Target, a DUF4251 domain-containing protein from Flavobacteriaceae: MKTLLFLLPLLFISCGTAHDTSIAAHTNEVRQWANDKQFTIESQWATPQTGNRINLIGNANHLTFKNDTVSAYLPFFGERHSGNVFDGGAIEFEGVPKDLQTKYNQKKNAAIITFDISEKGEHYQVSVTLYGNKNSHISVNSSQRDFMGYDGRVSALSETEN

Starting binder, a nanobody: QVQLQESGGGLVQAGGSLRLSCAASGTTDSILFSGWYRQAPGKEREFVATINLFGNTNYADSVKGRFTISRDNAKNTVYLQMNSLKPEDTAVYYCAVIVLDGRAEQYWGQGTQVTVSS

The two are predicted to dock like this:
């Protein structure tokens, strides 16, 4: 006499075949940085409105969201149309972004952040795209100069950075 | 690739109105910014208005309150409603978009002439 073994068929299907690897593909880290507005970008390429891409290796540059402020130093390689046309200046700003909005594009696995900011009488309209693979793009429009694009890498802020 | 076609330019008396259209075709789902620029003879091209993917708009001070940029996503068309036109608004008006699909690329229309007579 031995035991009835009518163990119920387990309908457990789809053993988590997907979810461990999907965390890496989801790139939660970049989405969290975008949502928290706590990250920095260093760009490797600048794309002026006309002409070829320019390699930025060896040229300090950044766009950084920290707390409630955004700051940037972005080399400029286009024409300046108004304002002080003899200012050789990079695109440079620091302050509280206006009209800050974030959207996630699932098809591209990317967070898209847009904002406006003014500095020294120049108004900037900025779009920042953070891809799940940590590639980044920055688009900058200004009424005073050519459009500029910047492509690089996003990384976390360190707590030891002040 | 994106192709842009402007229309709606022409001759108008001061105080009049025109509406410019910019129809986009091709891969338009990656447009970050759409905008209008203008260039008068002998002058540098200048920014007029822009609209981002969220519908936020910005205007040059010289057109604020008179011009309105808008977008019809179903038609992939951006509009510039120009009211209270002045002779200094006379220029070729260009539509431009910034597309991000892997890399940033900018596309320009061929321009449409706006002439405002006094």
């Amino acid at each position: 006499m031995k035991t009835l073994l009518f163990l119920l068929p387990l309908l457990f299907i789809s053993c988590g075949t997907a979810h461990d690897t999907s965390i890496a593909a989801h790139t939660n880290e970049v989405r969290q940085w975008a949502n928290d507005k706590q990250f920095t970008i260093e760009s490797q390429w600048a794309t002026p409105q006309t002409g070829n891409r320019i390699n930025l290796i060896g040229n300090a540059n950044h766009l950084t969201f920290k707390n409630d402020t955004v700051s940037a130093y972005l080399p400029f390689f286009g024409e300046r149309h108004s304002g002080n046309v003899f200012d050789g200046g990079a695109i440079e700003f620091e302050g509280v972004p206006k009209d800050l909005q974030t959207k996630y594009n699932q098809k591209k696995n990317a967070a898209i952040i847009t904002f406006d900011i003014s500095e020294k009488g120049e108004h900037y309209q900025v779009s920042v795209t953070l891809y799940g693979n940590k590639n980044s793009h920055i688009s900058v429009n200004s009424s005073q100069r050519d459009f500029m694009g910047y492509d690089g890498r996003v990384s976390a802020l360190s707590e030891t950075e002040n | 690739q994106v192709q842009l076609q402007e229309s709606g330019g022409g001759l108008v008396q001061a105080g009049g109105s025109l509406r410019l259209s910019c129809a986009a075709s091709g891969t338009t789902d990656s447009i970050l910014f759409s905008g209008w620029y203008r260039q008068a003879p002998g002058k540098e091209r200048e920014f007029v208005a822009t609209i981002n993917l969220f519908g936020n708009t910005n205007y040059a001070d010289s057109v604020k309150g008179r011009f309105t940029i808008s977008r019809d996503n179903a038609k992939n068309t951006v509009y510039l409603q120009m009211n209270s036109l002045k002779p200094e608004d006379t220029a070729v008006y260009y539509c431009a978009v910034i597309v991000l699909d892997g890399r940033a690329e900018q596309y320009w229309g061929q321009g449409t002439q706006v002439t405002v007579s006094s």

The site lies mostly on the target's strands. It offers nonpolar surface at I112 and F147, polar side chains such as Q125 and H137, positive charge at R53, K103 and K108, and negative charge at D99, D116 and D151. Residues are numbered sequentially along each chain, with no antibody numbering scheme, and every substitution is in the binder. All structures and binding effects here are computed, not measured.

Problem: What does L to F at position 53, in CDR2, do to the starting design?

Solution: Predicted affinity falls. L53 packs against target I112, and with phenylalanine no reliable pose emerges. The rigid ring may fit less well than leucine. The starting design remains the current lead.

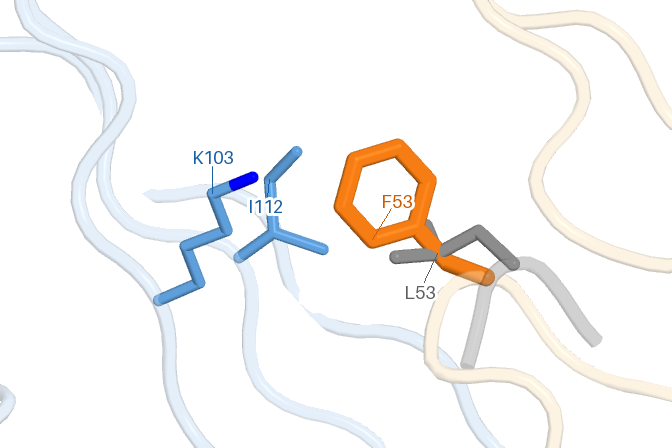
L to F at position 53 near target K103 and I112, with the old side chain gray, the new one orange and target residues blue. Throughout, dashed lines are the polar contacts of just the one model drawn; some don't hold up in repeat predictions, and the text doesn't count them.

Problem: What about N to R at position 58, in CDR2, with R to N at position 103, in CDR3?

Solution: Computed binding goes down. N58 hydrogen-bonds to target D116 and H123, an arrangement a long arginine may not reproduce. The other substitution removes a positive charge near target R53, but the variant's pose is too uncertain to show what either does.

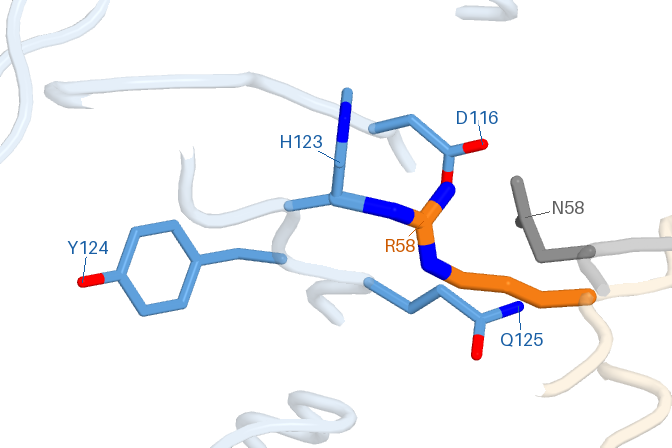
N to R at position 58, with target D116, H123 and Q125.

Problem: How does F to I at position 33, in CDR1, fare alongside F to R at position 54, in CDR2?

Solution: The pair is predicted to be damaging. F33 lies against target Q125, S127 and S139, while F54 covers target Q101, T102, K103 and T114. Losing these broad rings plausibly costs packing, though the variant cannot be placed with confidence.

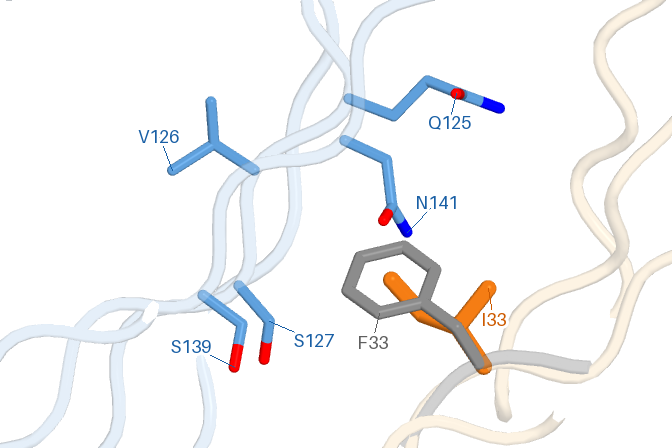
F to I at position 33, overlaid on the earlier pose, with target Q125, S127 and S139.

Problem: What follows from S to D at position 30, in CDR1?

Solution: Predicted affinity rises sharply. Serine hydrogen-bonds to target K108, whereas aspartate forms a salt bridge with target K103, hydrogen-bonds to N105 and packs on I112. The binder's neighboring D29 now makes a salt bridge with target K108. Matching acidic side chains to these lysines probably explains the gain. This variant becomes the current lead.

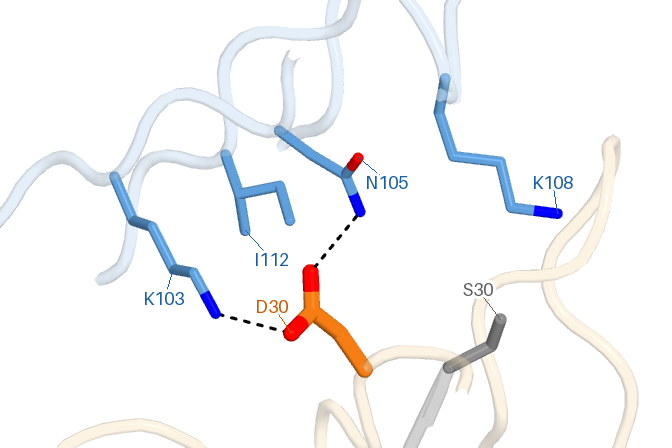
S to D at position 30, with target K103, N105, K108 and I112.

Problem: Suppose D to L at position 30 joins F to W at position 54?

Solution: Computed binding drops steeply, and no dependable pose is found. Leucine cannot keep the salt bridge to target K103, and tryptophan may crowd the surface that F54 covers. Either could be responsible.

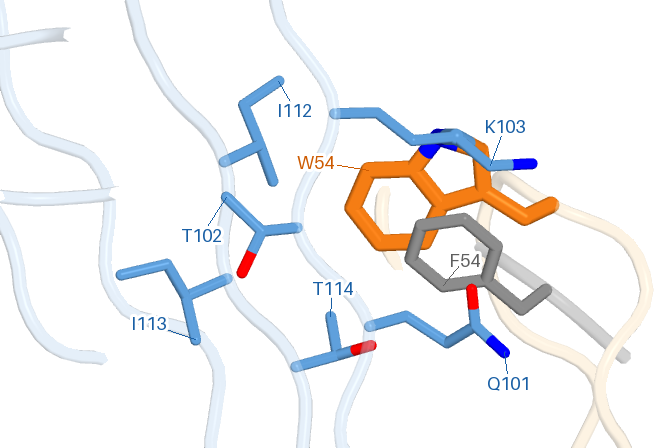
F to W at position 54, with target Q101, T102, K103 and T114.

Problem: What comes of D to N at position 29, N to S at position 58 and R to Y at position 103?

Solution: Predicted affinity decreases. In CDR1, the salt bridge to target K108 becomes a neutral hydrogen bond. S58 still packs on target Q125, and Y103 rests on target R53 and D151 without arginine's repulsion from R53. The lost charge pair may outweigh that relief, though binder L32 and L100 also leave target I112.

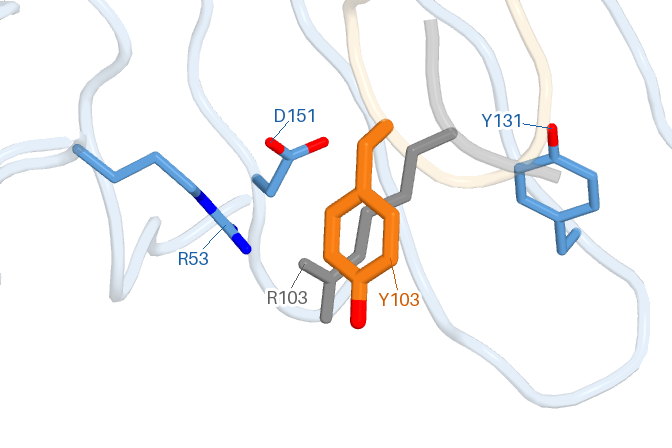
R to Y at position 103, with target R53 and D151.

Problem: How do F to I at position 33, F to G at position 54 and R to K at position 103 combine?

Solution: They are predicted to be severely damaging, leaving no trustworthy pose. Both rings go, and glycine has no side chain to cover target Q101 through K103. Lysine meanwhile keeps a positive charge near target R53. Lost packing is a likely cause, though it is not isolated.

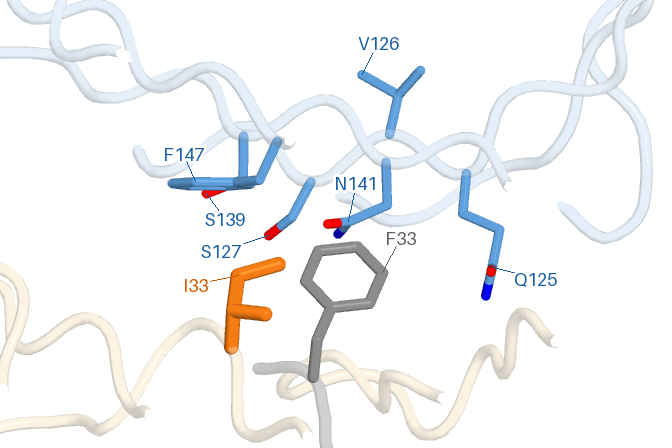
F to I at position 33, with target Q125, S127, S139 and N141.

Problem: What happens with D to Y at position 29 and G to I at position 102?

Solution: Predicted affinity falls a long way. Y29 packs on target K108 but cannot form a salt bridge. In CDR3, the backbone of G102 hydrogen-bonds to target Y131, whereas isoleucine only grazes Y131 and K108. Bulk seems a poor replacement for these polar links.

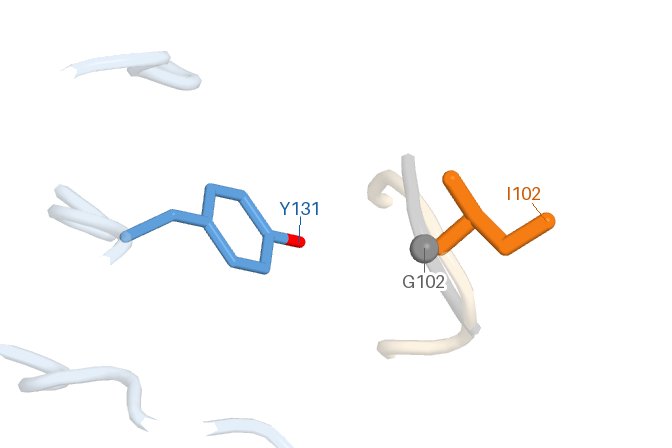
G to I at position 102, with target Y131.

Problem: What is the effect of T to G at position 50, N to S at position 56 and I to T at position 98?

Solution: Computed binding goes up substantially. In CDR2, S56 trades asparagine's hydrogen bond to target Q101 for bonds to D99 and D116, keeping its backbone bond to Q125. G50 gives up threonine's hydrogen bond to target Q125, and in CDR3, T98 packs on target F147 as isoleucine does. A small hydroxyl donor plausibly suits the aspartates, but the credit cannot be divided. All three substitutions pass into the current lead.

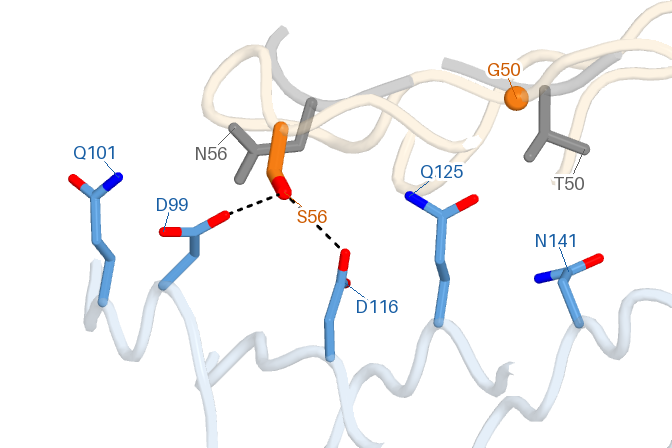
N to S at position 56 and T to G at position 50, with target D99, Q101, D116 and Q125.

Problem: How does L to F at position 53 behave when paired with R to V at position 103?

Solution: Predicted affinity decreases. F53 packs on target I112, which leucine only brushes in the current lead. Valine, however, loses the salt bridge to target D151 and packing on H137 that R103 now makes. Binder D30 also switches from target K103 to K108, so the cost may be spread across loops.

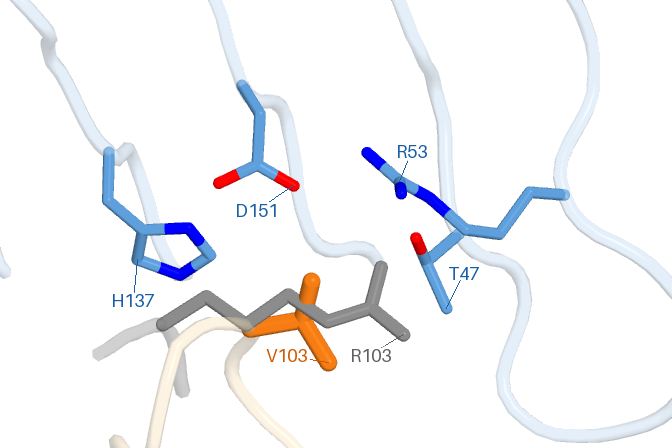
R to V at position 103, with target R53, H137 and D151.

Problem: What about L to F at position 32, N to Y at position 52 and A to L at position 104?

Solution: Computed binding goes down heavily. In the current lead, L32 packs on target S127, N52 lies lightly against target T114, D116 and Q125, and A104 meets target H137 through packing and a backbone hydrogen bond. Each substitution adds bulk, so crowding is possible, but there is no reliable pose to confirm it.

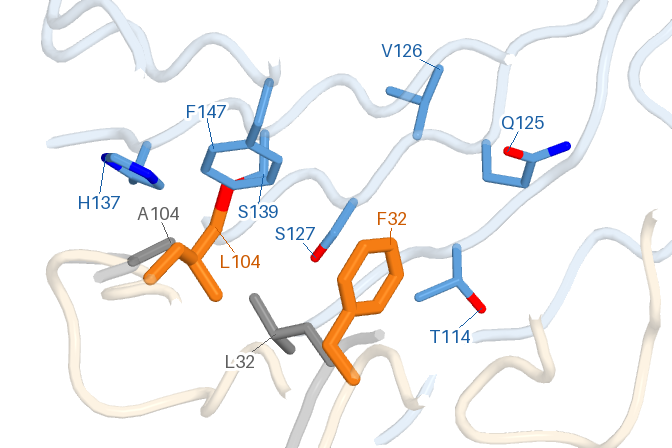
A to L at position 104 and L to F at position 32, with target S127, H137 and S139.

Problem: What do L to I at position 100 and E to Y at position 105, both in CDR3, produce?

Solution: The pair is predicted to be advantageous. L100 packs on target I112 and T129 and makes a backbone hydrogen bond to K108, while isoleucine packs on target H137 instead. Y105 rests on target T47, where glutamate has no lasting contact. The added ring may help, although contacts elsewhere are both gained and lost. The current lead takes both substitutions.

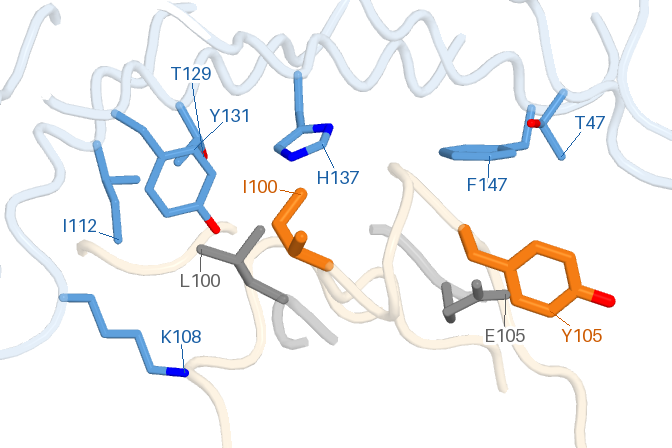
L to I at position 100 and E to Y at position 105, with target T47, I112, T129 and H137.

Problem: How do S to V at position 56, T to V at position 98 and R to H at position 103 fare?

Solution: Predicted affinity falls markedly. V56 still touches target D99 but lacks the hydroxyl that bonds to D99 and D116, a likely cost. V98 keeps the packing on target F147. H103 hydrogen-bonds to target D151 but loses arginine's packing on T47 and R53, and binder A104 loses its contacts with target G149 and D151.

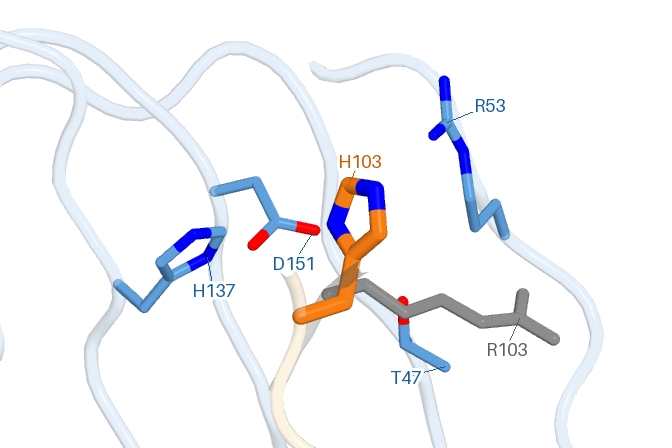
R to H at position 103, with target T47, R53 and D151.

Problem: What does I to K at position 100 do on its own?

Solution: It is predicted to be highly damaging, and the pose becomes uncertain. Isoleucine packs against target H137, and a flexible, charged lysine probably suits that contact poorly.

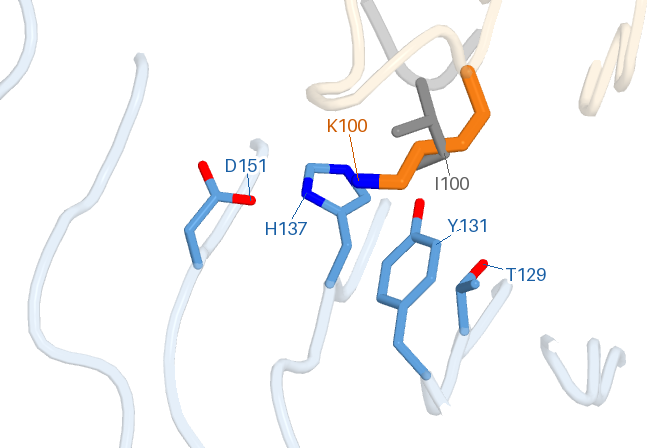
I to K at position 100, with target T129, Y131 and H137.

Problem: What results from D to S at position 29, T to A at position 98 and A to V at position 104?

Solution: Computed binding declines greatly, with no convincing pose. Serine cannot keep the salt bridge to target K108, alanine offers target F147 less surface, and valine may crowd target G149, where A104 sits. Their separate effects are unknown.

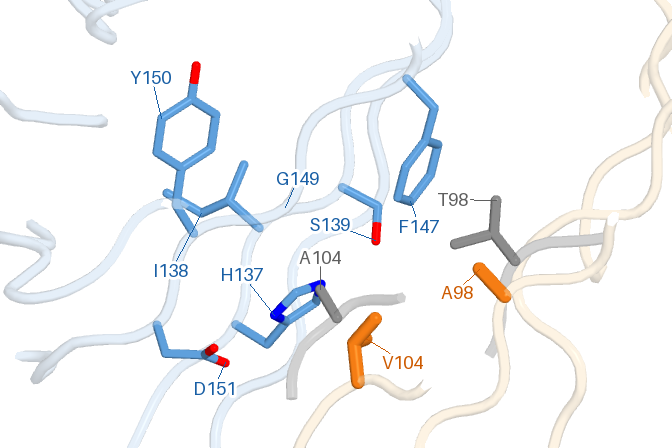
A to V at position 104 and T to A at position 98, with target F147, G149 and D151.

Problem: What if F to I at position 33 and F to G at position 54 accompany A to I at position 104?

Solution: Predicted affinity decreases steeply. The variant cannot be positioned reliably, but it removes the rings covering target Q125, N141 and Q101 through K103. It also enlarges the side chain beside target G149, so lost packing and crowding may both contribute.

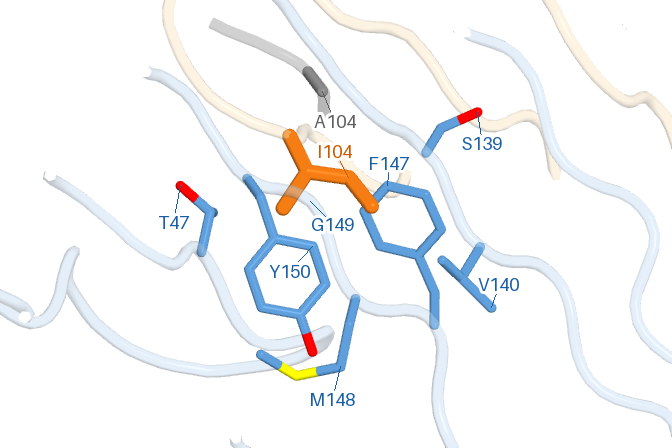
A to I at position 104, overlaid on the earlier pose, with target F147, G149 and Y150.

Problem: What does T to I at position 57, in CDR2, change?

Solution: It is predicted to be tolerated, with computed binding essentially level. Both side chains only skim target Q125, suggesting a peripheral position. The current lead keeps threonine.

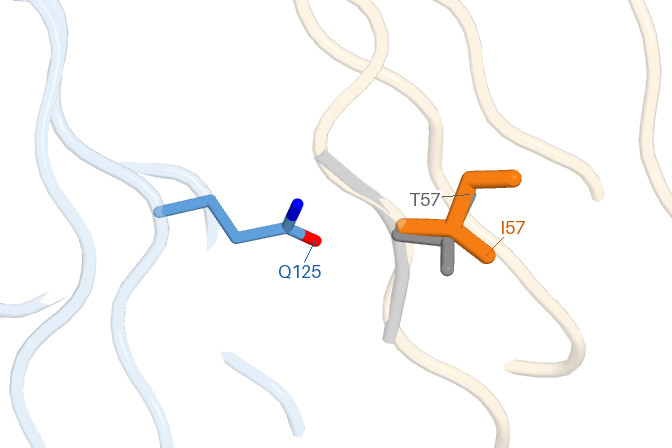
T to I at position 57, with target Q125.

The best design overall carries D30, G50, S56, T98, I100 and Y105. Its predicted affinity is far above the starting design's, and its interface is modelled with confidence.

Final sequence: QVQLQESGGGLVQAGGSLRLSCAASGTTDDILFSGWYRQAPGKEREFVAGINLFGSTNYADSVKGRFTISRDNAKNTVYLQMNSLKPEDTAVYYCAVTVIDGRAYQYWGQGTQVTVSS

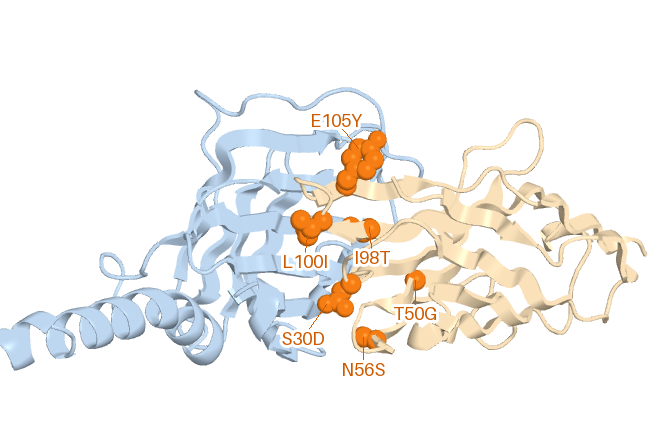
The final complex, with the target pale blue, the binder pale orange and side chains that differ from the start as orange spheres.

The predictions favor acidic side chains at binder positions 29 and 30, facing target K108 and K103, and a small hydroxyl at 56 for target D99 and D116. They favor phenylalanines at 33 and 54 lying across the strands, leucine at 53 by target I112, and isoleucine at 100 on target H137. The rest of CDR3 is best served by a modest side chain at 98 on target F147, a small one at 104 beside G149 and a ring at 105 on T47. Arginine at 103 is worth keeping despite nearby target R53, since no variant replacing it improves computed binding.

The predictions argue against neutralizing the CDR1 aspartates, replacing the two phenylalanines, enlarging position 104 or putting lysine at 100. The preferences at positions 30, 53 and 100 have support from single substitutions, while the others are inferred from combined ones.